The target is a thioesterase from Marinoscillum.

Target sequence: MIPIQYIEEIKVSAGDLDELHHVNNVVYLKWVQLVAENHWRSAVSQTLQNQYIWVVLSHFIQYHKSAVLDDHLTLLTYVGEFEGVRSIRYVKIKRGTELIAEAKTEWCMLDAVTKRPKRVTDEVSQWFFKT

Starting nanobody binder, numbered sequentially along the chain: QVQLVESGGGLVQPGGSLRLSCVASGFTVSDYSVNWFRQAPGKEREFVAGVYRIDGDTYYADSVKGRFTVSRDDAKNTVYLQMNSLKPEDTGVYYCKRLGNINAPELWGQGTQVTVSS

Folding the sequences together gives this model.
């Protein structure tokens, strides 16, 4: 099965920077979560969005290069797998062909009302892979 | 003692193929993102292709898409660049690069010459 990729472009703003004029490392995690959330919202119906929410269990992120004010970055994301109540999602953050950071996030799907974990079935997973 | 050593370069006719190897010593190659770069005479190094640490997927410069393939053999601690349908424009010294981070600086190999000419 081939993951469906989701891409967003952003421009680094002054509010993203630390005192060294580089993007604060915490902001990269903000972008990782934002692009994942936007992919979910673009991929599934409003009905599914009302039924399920996602919480982060863990992040692994590696920073290769600093980004600076006015850089144009590409956020590339996709789901690598679903297993039980969880998903593994990848995010790549690039400036052109230059890899700035890369992340792996483990997410858990919850029922939006009860807040209890829910097994991911084909109802959901079908929208994240090509046949 | 950490290093990257490229090999497999040579002289080849247009339309031919070469496979470059990048052997890692002193570290596990799959713990890092690895890129291939090339440098033509009189020009700056340019990105060619890469393999992501996080999932092992690959990515390519537009000029080589469909002709070049990166792969990684974890058992041999080696990254390969398969170059097909070579053109004179592909001539240059090919370098592999281990991408750095705050704990491990970037690391370059010594390069291997690829020459595509009649």
């Amino acid at each position: 099965m081939i993951p469906i990729q989701y891409i967003e472009e952003i421009k680094v703003s002054a509010g993203d920077l630390d005192e060294l004029h580089h993007v604060n490392n915490v902001v990269y995690l903000k972008w990782v979560q934002l692009v994942a959330e936007n992919h979910w919202r673009s991929a599934v119906s409003q009905t599914l969005q009302n039924q399920y929410i996602w919480v982060v269990l863990s992040h692994f992120i590696q920073y290769h290069k600093s980004a600076v004010l006015d850089d144009h970055l590409t956020l590339l994301t996709y789901v690598g797998e679903f297993e039980g109540v969880r998903s593994i999602r990848y995010v790549k953050i690039k400036r052109g062909t230059e890899l700035i950071a890369e992340a792996k996030t483990e997410w858990c799907m919850l029922d939006a009302v009860t807040k209890r974990p829910k097994r991911v079935t084909d109802e959901v997973s079908q929208w994240f892979f090509k046949t | 003692q950490v290093q990257l050593v490229e090999s497999g370069g040579g002289l080849v006719q247009p339309g031919g193929s070469l496979r470059l190897s990048c052997v890692a010593s002193g570290f596990t190659v799959s713990d890092y993102s690895v890129n291939w770069f090339r440098q033509a005479p009189g020009k700056e190094r340019e990105f060619v292709a890469g393999v992501y640490r996080i999932d092992g997927d690959t990515y390519y410069a537009d000029s080589v898409k469909g002709r070049f393939t990166v792969s990684r053999d974890d058992a041999k601690n080696t990254v390969y660049l398969q170059m097909n349908s070579l053109k004179p424009e592909d001539t240059g010294v090919y370098y592999c690069k281990r991408l750095g981070n705050i704990n491990a600086p970037e690391l370059w190999g010594q390069g291997t010459q690829v020459t595509v000419s009649s």

All structures and effects reported here are computed predictions rather than measurements.

The first variant changes R to Y at position 53 and E to D at position 106 of the template, the best design so far and initially the starting nanobody. In CDR2, R53 packs against target F60 and hydrogen bonds to target Q62 and, through its backbone, target E102. In CDR3, E106 forms a salt bridge with target K65. Predicted binding after these substitutions is much weaker, and the template is kept. The variant has no reliable placement on the target. A rigid ring may fit poorly where arginine can bend, and the shorter aspartate may not reach the lysine.

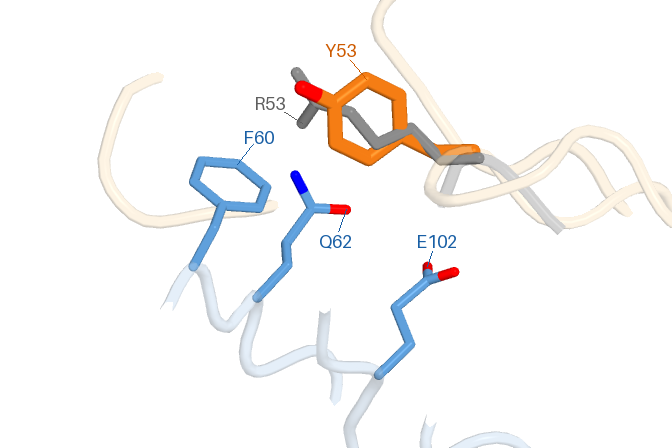
R to Y at position 53 beside target F60, Q62 and E102, with the old side chain gray, the new one orange and target residues blue. The close-ups each come from a single predicted structure, whose polar contacts are dashed; only those that persist from model to model count as bonds in the text.

The second variant changes D to N at position 55 and L to F at position 99. In CDR2, D55 hydrogen bonds to target Y78, lies against target Y90 and pairs with the charge of target K92. Binder L99, in CDR3, touches target H64 and target L99. Predicted affinity falls sharply relative to the template, which stays in place. The docking is uncertain. Asparagine keeps the shape of aspartate but cannot form its salt bridge, a plausible cost, although crowding by phenylalanine could also contribute.

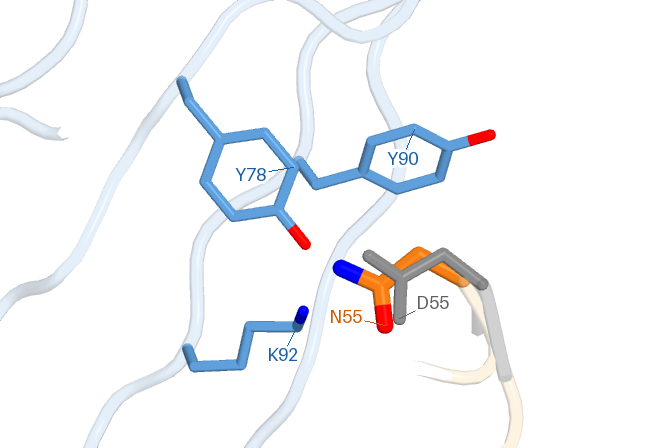
D to N at position 55, overlaid on the template pose, with target Y78, Y90 and K92.

Next come Y to T at position 52 and D to P at position 55. In CDR2, Y52 rests against target K92 and L99 and hydrogen bonds to target K94, while D55 engages target Y78, Y90 and K92. The pair is expected to weaken the complex greatly and is not adopted. No dependable arrangement emerges. Threonine probably cannot span the space of a tyrosine, and proline removes a charge while restricting the loop backbone.

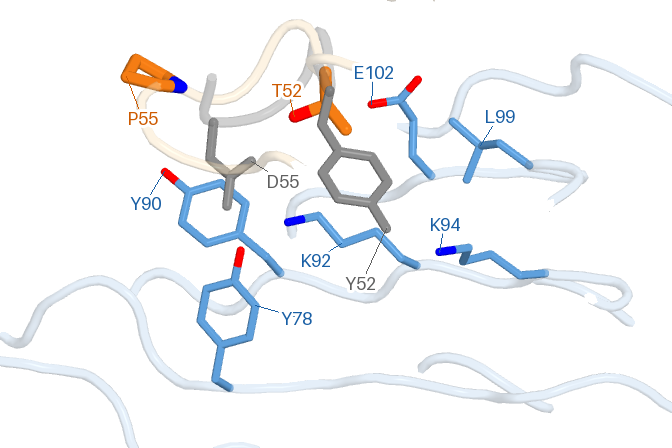
The substitutions at positions 52 and 55, overlaid on the template pose, with target Y78, Y90, K92, K94 and L99.

The fourth variant changes Y to F at position 52, I to T at position 54 and G to P at position 100. Y52 contacts target K92, K94 and L99. I54, in CDR2, nestles among target F60, Y90, E102, A103 and K104, with a backbone hydrogen bond to E102. The backbone of G100, in CDR3, bonds to target H64. Modelled binding is severely impaired, so the template stands. The binder's position is unresolved. Each change has a possible cost: phenylalanine lacks the hydroxyl, threonine brings polarity to an aromatic patch, and proline has no backbone amide hydrogen.

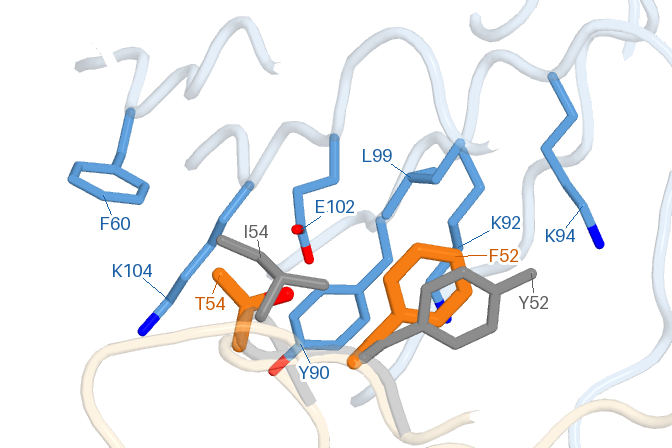
The substitutions at positions 52 and 54, overlaid on the template pose, with target F60, Y90, K92, K94 and L99.

The fifth variant changes S to G at position 33, R to H at position 53 and G to S at position 100. S33, in CDR1, hydrogen bonds to target E102. R53 contacts target F60, Q62 and E102, and G100 bonds to target H64. Binding is predicted to be much weaker, and the variant is dropped. Its contacts cannot be assigned with confidence. Losing the serine hydroxyl and the reach of arginine may leave target E102 and Q62 poorly partnered.

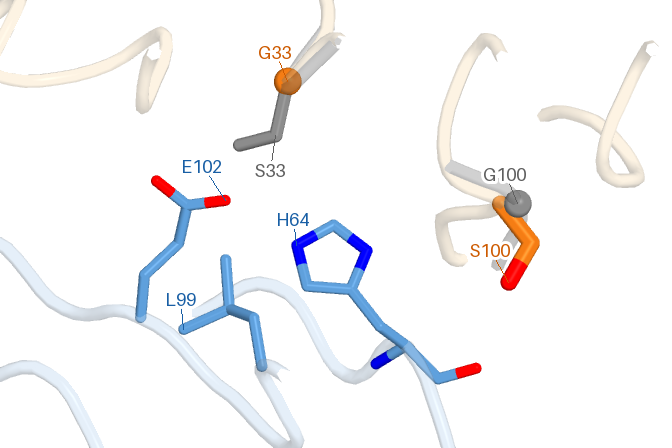
The substitutions at positions 33 and 100, overlaid on the template pose, with target H64, L99 and E102.

The sixth variant pairs S to D at position 33 with Y to G at position 52. S33 bonds to target E102, and Y52 covers target K92, K94 and L99. Against the template, computed affinity decreases steeply, and neither change is kept. The prediction settles on no clear binding mode. Aspartate would put a negative charge beside the target glutamate, and glycine would leave a gap where the ring lies.

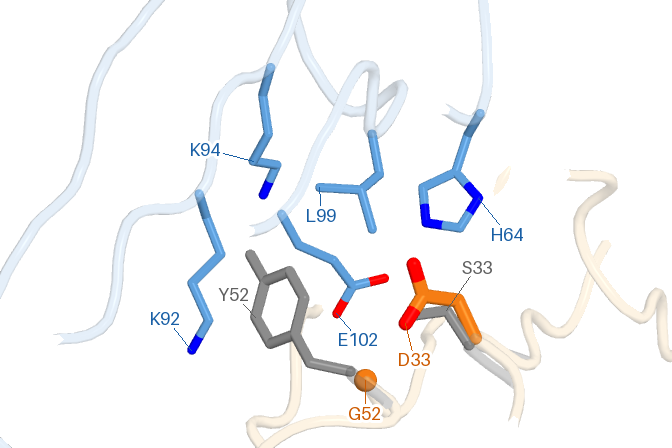
The substitutions at positions 33 and 52, overlaid on the template pose, with target K92, K94, L99 and E102.

The seventh variant alters CDR3, with N to W at position 101, I to S at position 102 and E to Y at position 106. N101 lies against target Q62, I102 only grazes target Y63, and E106 pairs with target K65. Together these are expected to weaken the complex substantially, and the template remains. Without a trustworthy complex the cause is unclear, but tryptophan may be too large beside target Q62, or the changes may reshape the loop.

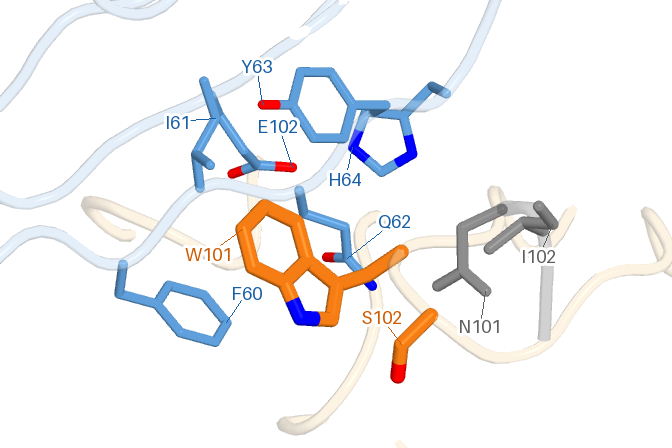
The substitutions at positions 101 and 102, overlaid on the template pose, with target Q62, Y63 and H64.

The eighth variant changes Y to F at position 52, Y to V at position 59 and I to V at position 102. Y52 hydrogen bonds to target K94, Y59 of CDR2 leans on the same lysine, and I102 brushes target Y63. Predicted binding is strongly impaired, and the variant is set aside. Its orientation is uncertain. Target K94 would lose both a hydroxyl partner and an aromatic face for its aliphatic stem, which may explain the result.

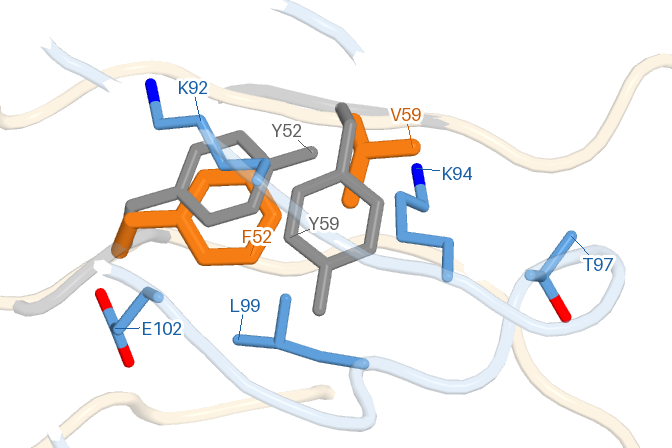
The substitutions at positions 52 and 59, overlaid on the template pose, with target K92, K94, T97 and L99.

The ninth variant alters CDR2, with I to L at position 54, D to I at position 55 and D to E at position 57. I54 occupies the patch around target F60 and Y90, D55 bonds to target Y78 and K92, and D57 has marginal contact with target Q5, Y78 and K92. Modelled binding is far weaker, leaving the template unchanged. No credible docking is found. Isoleucine at 55 can make neither polar bond, and leucine's different branching may fit less well at 54.

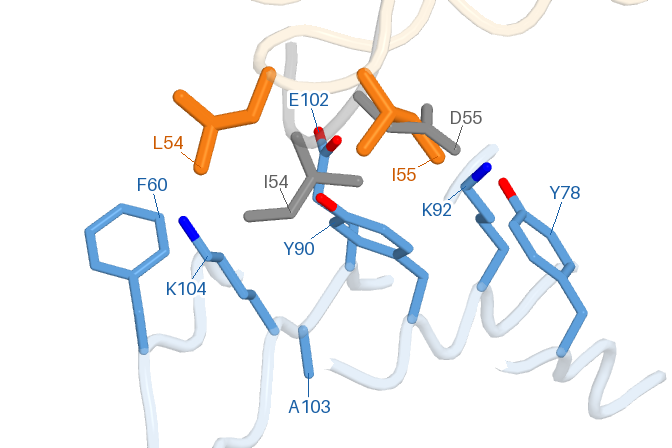
The substitutions at positions 54 and 55, overlaid on the template pose, with target F60, Y78, Y90, K92 and E102.

The tenth variant changes S to R at position 33, R to H at position 53 and G to L at position 100. S33 and the R53 backbone both bond to target E102, R53 also meets target F60 and Q62, and G100 bonds to target H64. Predicted affinity drops far below that of the template, which is retained. The interface is poorly defined. Although arginine complements a glutamate in charge, it may not fit a site that holds serine, and the other two changes could share the blame.

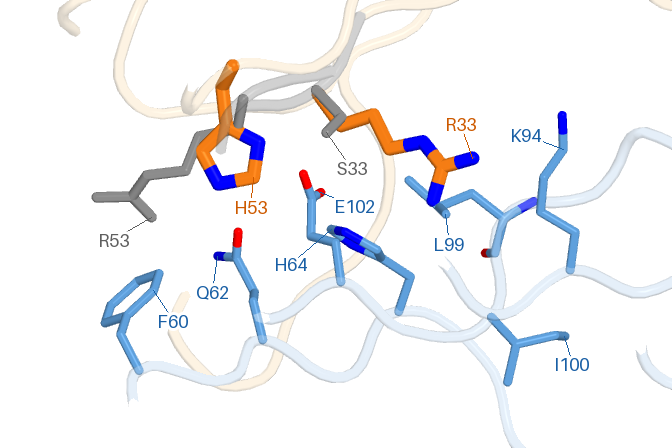
The substitutions at positions 33 and 53, overlaid on the template pose, with target F60, Q62, H64 and E102.

The eleventh variant changes I to V at position 54 and N to T at position 101. I54 contacts target F60, Y90, E102, A103 and K104, and N101 touches target Q62. These substitutions are expected to strengthen the complex, and the variant becomes the template. V54 keeps the same partners, including the backbone bond to target E102, and T101 still meets target Q62. Valine preserves a nonpolar, beta-branched shape and threonine stays small and polar, which probably makes them acceptable, but the contacts do not explain the gain.

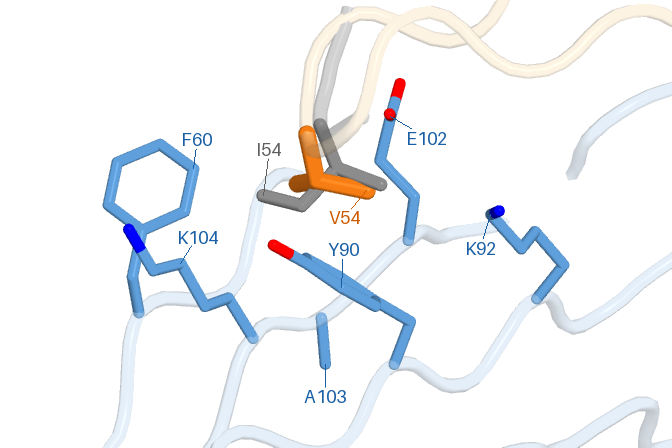
I to V at position 54, with target F60, Y90, E102, A103 and K104.

The twelfth variant changes D to S at position 31, R to M at position 53 and T back to N at position 101. D31, in CDR1, skims target Q62, and T101 rests against it. In this template R53 retains its contact with target F60 and its backbone bond to target E102, but no hydrogen bond to Q62. Predicted binding is improved, and all three changes are carried forward. M53 keeps the backbone bond and lies across target F60, Q62 and E102. N101 touches target Q62, S31 has no lasting contact, and V54 loses target K104. The flexible, uncharged methionine may cover this surface better, though its effect is not isolated.

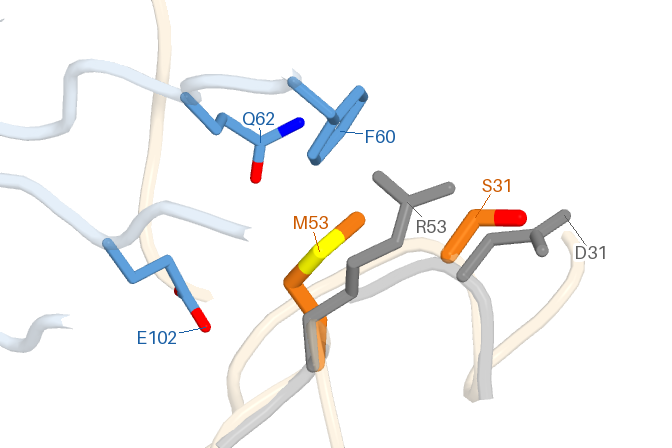
The substitutions at positions 31 and 53, with target F60, Q62 and E102.

The thirteenth variant changes Y to I at position 52, D to P at position 55 and E to G at position 106. Y52 contacts target K92, K94 and L99, D55 contacts target Y78, Y90 and K92, and E106 pairs with target K65. Computed binding is much weaker, and the twelfth variant remains the template. The binder cannot be placed reliably. Polar partners for three target lysines disappear at once, and nonpolar contact from isoleucine or proline is unlikely to compensate.

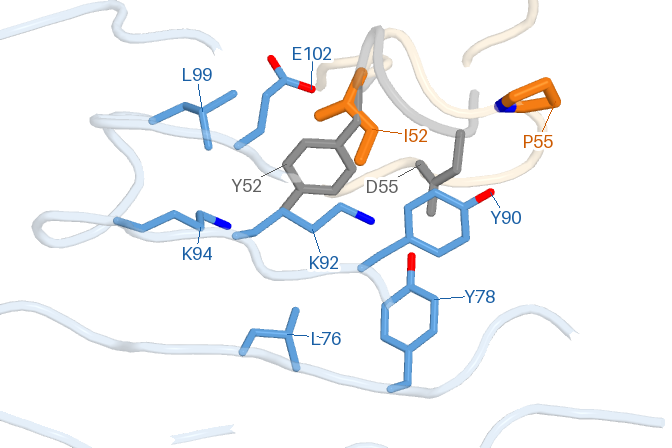
The substitutions at positions 52 and 55, overlaid on the template pose, with target Y78, Y90, K92, K94 and L99.

The fourteenth variant changes V to M at position 34, V back to I at position 54 and G to F at position 100. V34, in CDR1, makes no consistent target contact. V54 touches target F60, Y90, E102 and A103, and G100 bonds to target H64 through its backbone. Predicted affinity increases over the template, which this variant replaces. F100 keeps the backbone bond and adds packing against target H64, I54 regains target K104, and M34 makes no regular contact. The added packing may account for the gain, although the substitutions are not tested separately. Target K65 loses both its salt bridge with binder E106 and its proximity to the like-charged binder K97.

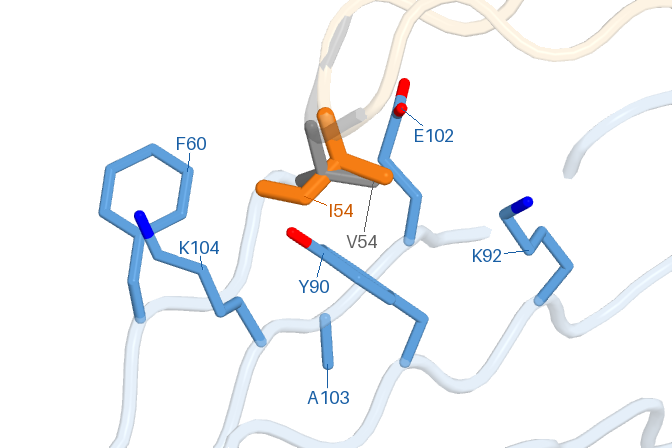
V to I at position 54, with target F60, Y90, E102, A103 and K104.

The fifteenth variant changes Y to L at position 52 and I to H at position 54. Y52 spans target K92, K94 and L99, and I54 sits among target F60, Y90 and E102 to K104. The pair is expected to weaken the complex greatly and is discarded. No convincing arrangement results. Leucine cannot hydrogen bond to the lysine, and a flat, polar histidine may suit the patch less than a branched hydrocarbon.

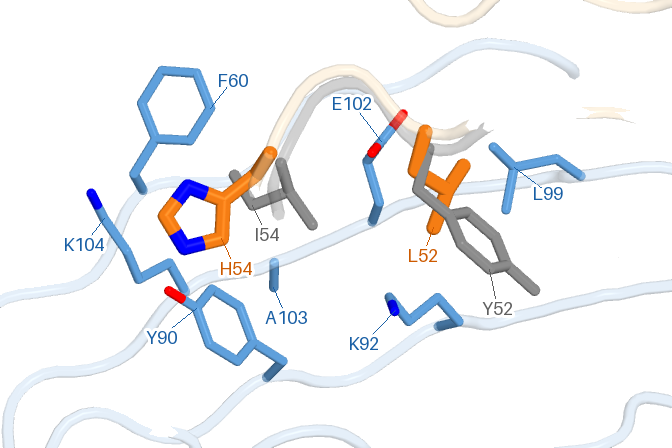
The substitutions at positions 52 and 54, overlaid on the template pose, with target F60, Y90, K92, L99 and E102.

The sixteenth variant changes M back to R at position 53, F back to G at position 100 and I to G at position 102. M53 lies across target F60, Q62 and E102, F100 rests on target H64, and I102 has no persistent contact. Modelled binding is heavily impaired, so the template is kept. The backbone bonds from positions 53 and 100 survive, as does the contact of R53 with target F60 and Q62. However, packing against target E102 at 53 and target H64 at 100 is lost, and N101 leaves target Q62. This suggests that side-chain packing matters here, although G102, which makes no steady contact, could also loosen CDR3.

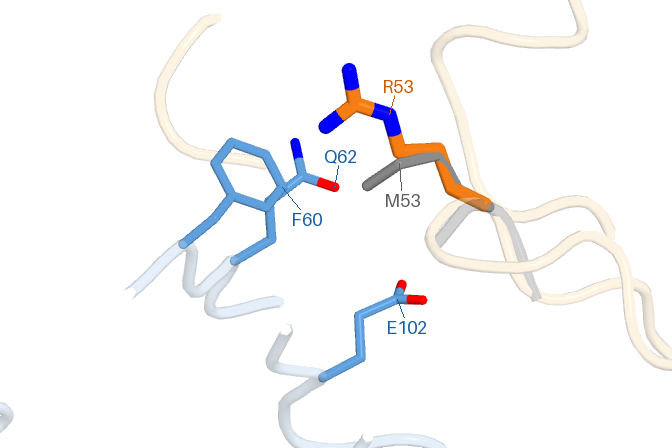
M to R at position 53, with target F60, Q62 and E102.

The seventeenth variant changes D to E at positions 55 and 57. D55 bonds to target Y78 and K92 and touches target Y90, while D57 lightly contacts target Y78 and K92. Predicted binding is much weaker, and the template stands. The docking is again uncertain. Since both charges are conserved, the extra length probably misplaces a carboxylate or crowds the site.

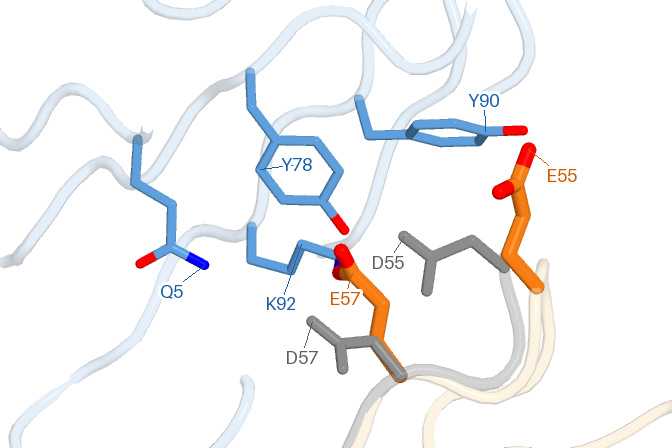
D to E at positions 55 and 57, overlaid on the template pose, with target Q5, Y78, Y90 and K92.

The best design overall is the fourteenth variant, which has a confidently modelled interface and is predicted to bind far better than the start. Its net substitutions are D to S at position 31, V to M at position 34, R to M at position 53 and G to F at position 100.

Final sequence: QVQLVESGGGLVQPGGSLRLSCVASGFTVSSYSMNWFRQAPGKEREFVAGVYMIDGDTYYADSVKGRFTVSRDDAKNTVYLQMNSLKPEDTGVYYCKRLFNINAPELWGQGTQVTVSS

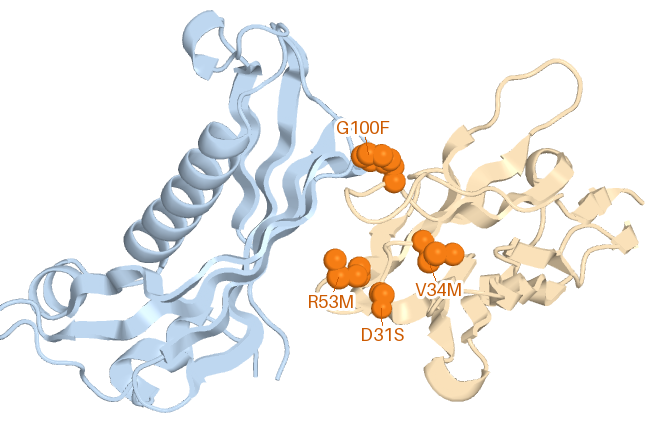
The final complex, with the target pale blue, the binder pale orange and side chains that differ from the start as orange spheres.

For this target, the predictions favor a binder whose CDR2 lies across the strands bearing target F60, Y78, Y90, K92, K94 and E102. They favor tyrosine at binder position 52 for target K92, K94 and L99, and aspartate at 55 for target Y78 and K92. Position 54 suits nonpolar, beta-branched isoleucine or valine, and 53 suits a flexible methionine, with both backbones bonding to target E102. Around this core, the favored design has a small serine at 33 for target E102, Y59 against target K94 and framework F47 against target T97. In CDR3, it places L99 and an aromatic F100 on target H64 and a small polar residue at 101 beside target Q62, while the salt bridge to target K65 appears dispensable.

The predictions argue against replacing S33, Y52 or D55, even conservatively at the latter two, and against rings at 53 or threonine, leucine or histidine at 54. Because every variant combines several substitutions, these preferences are inferred from patterns and are not established for any single position.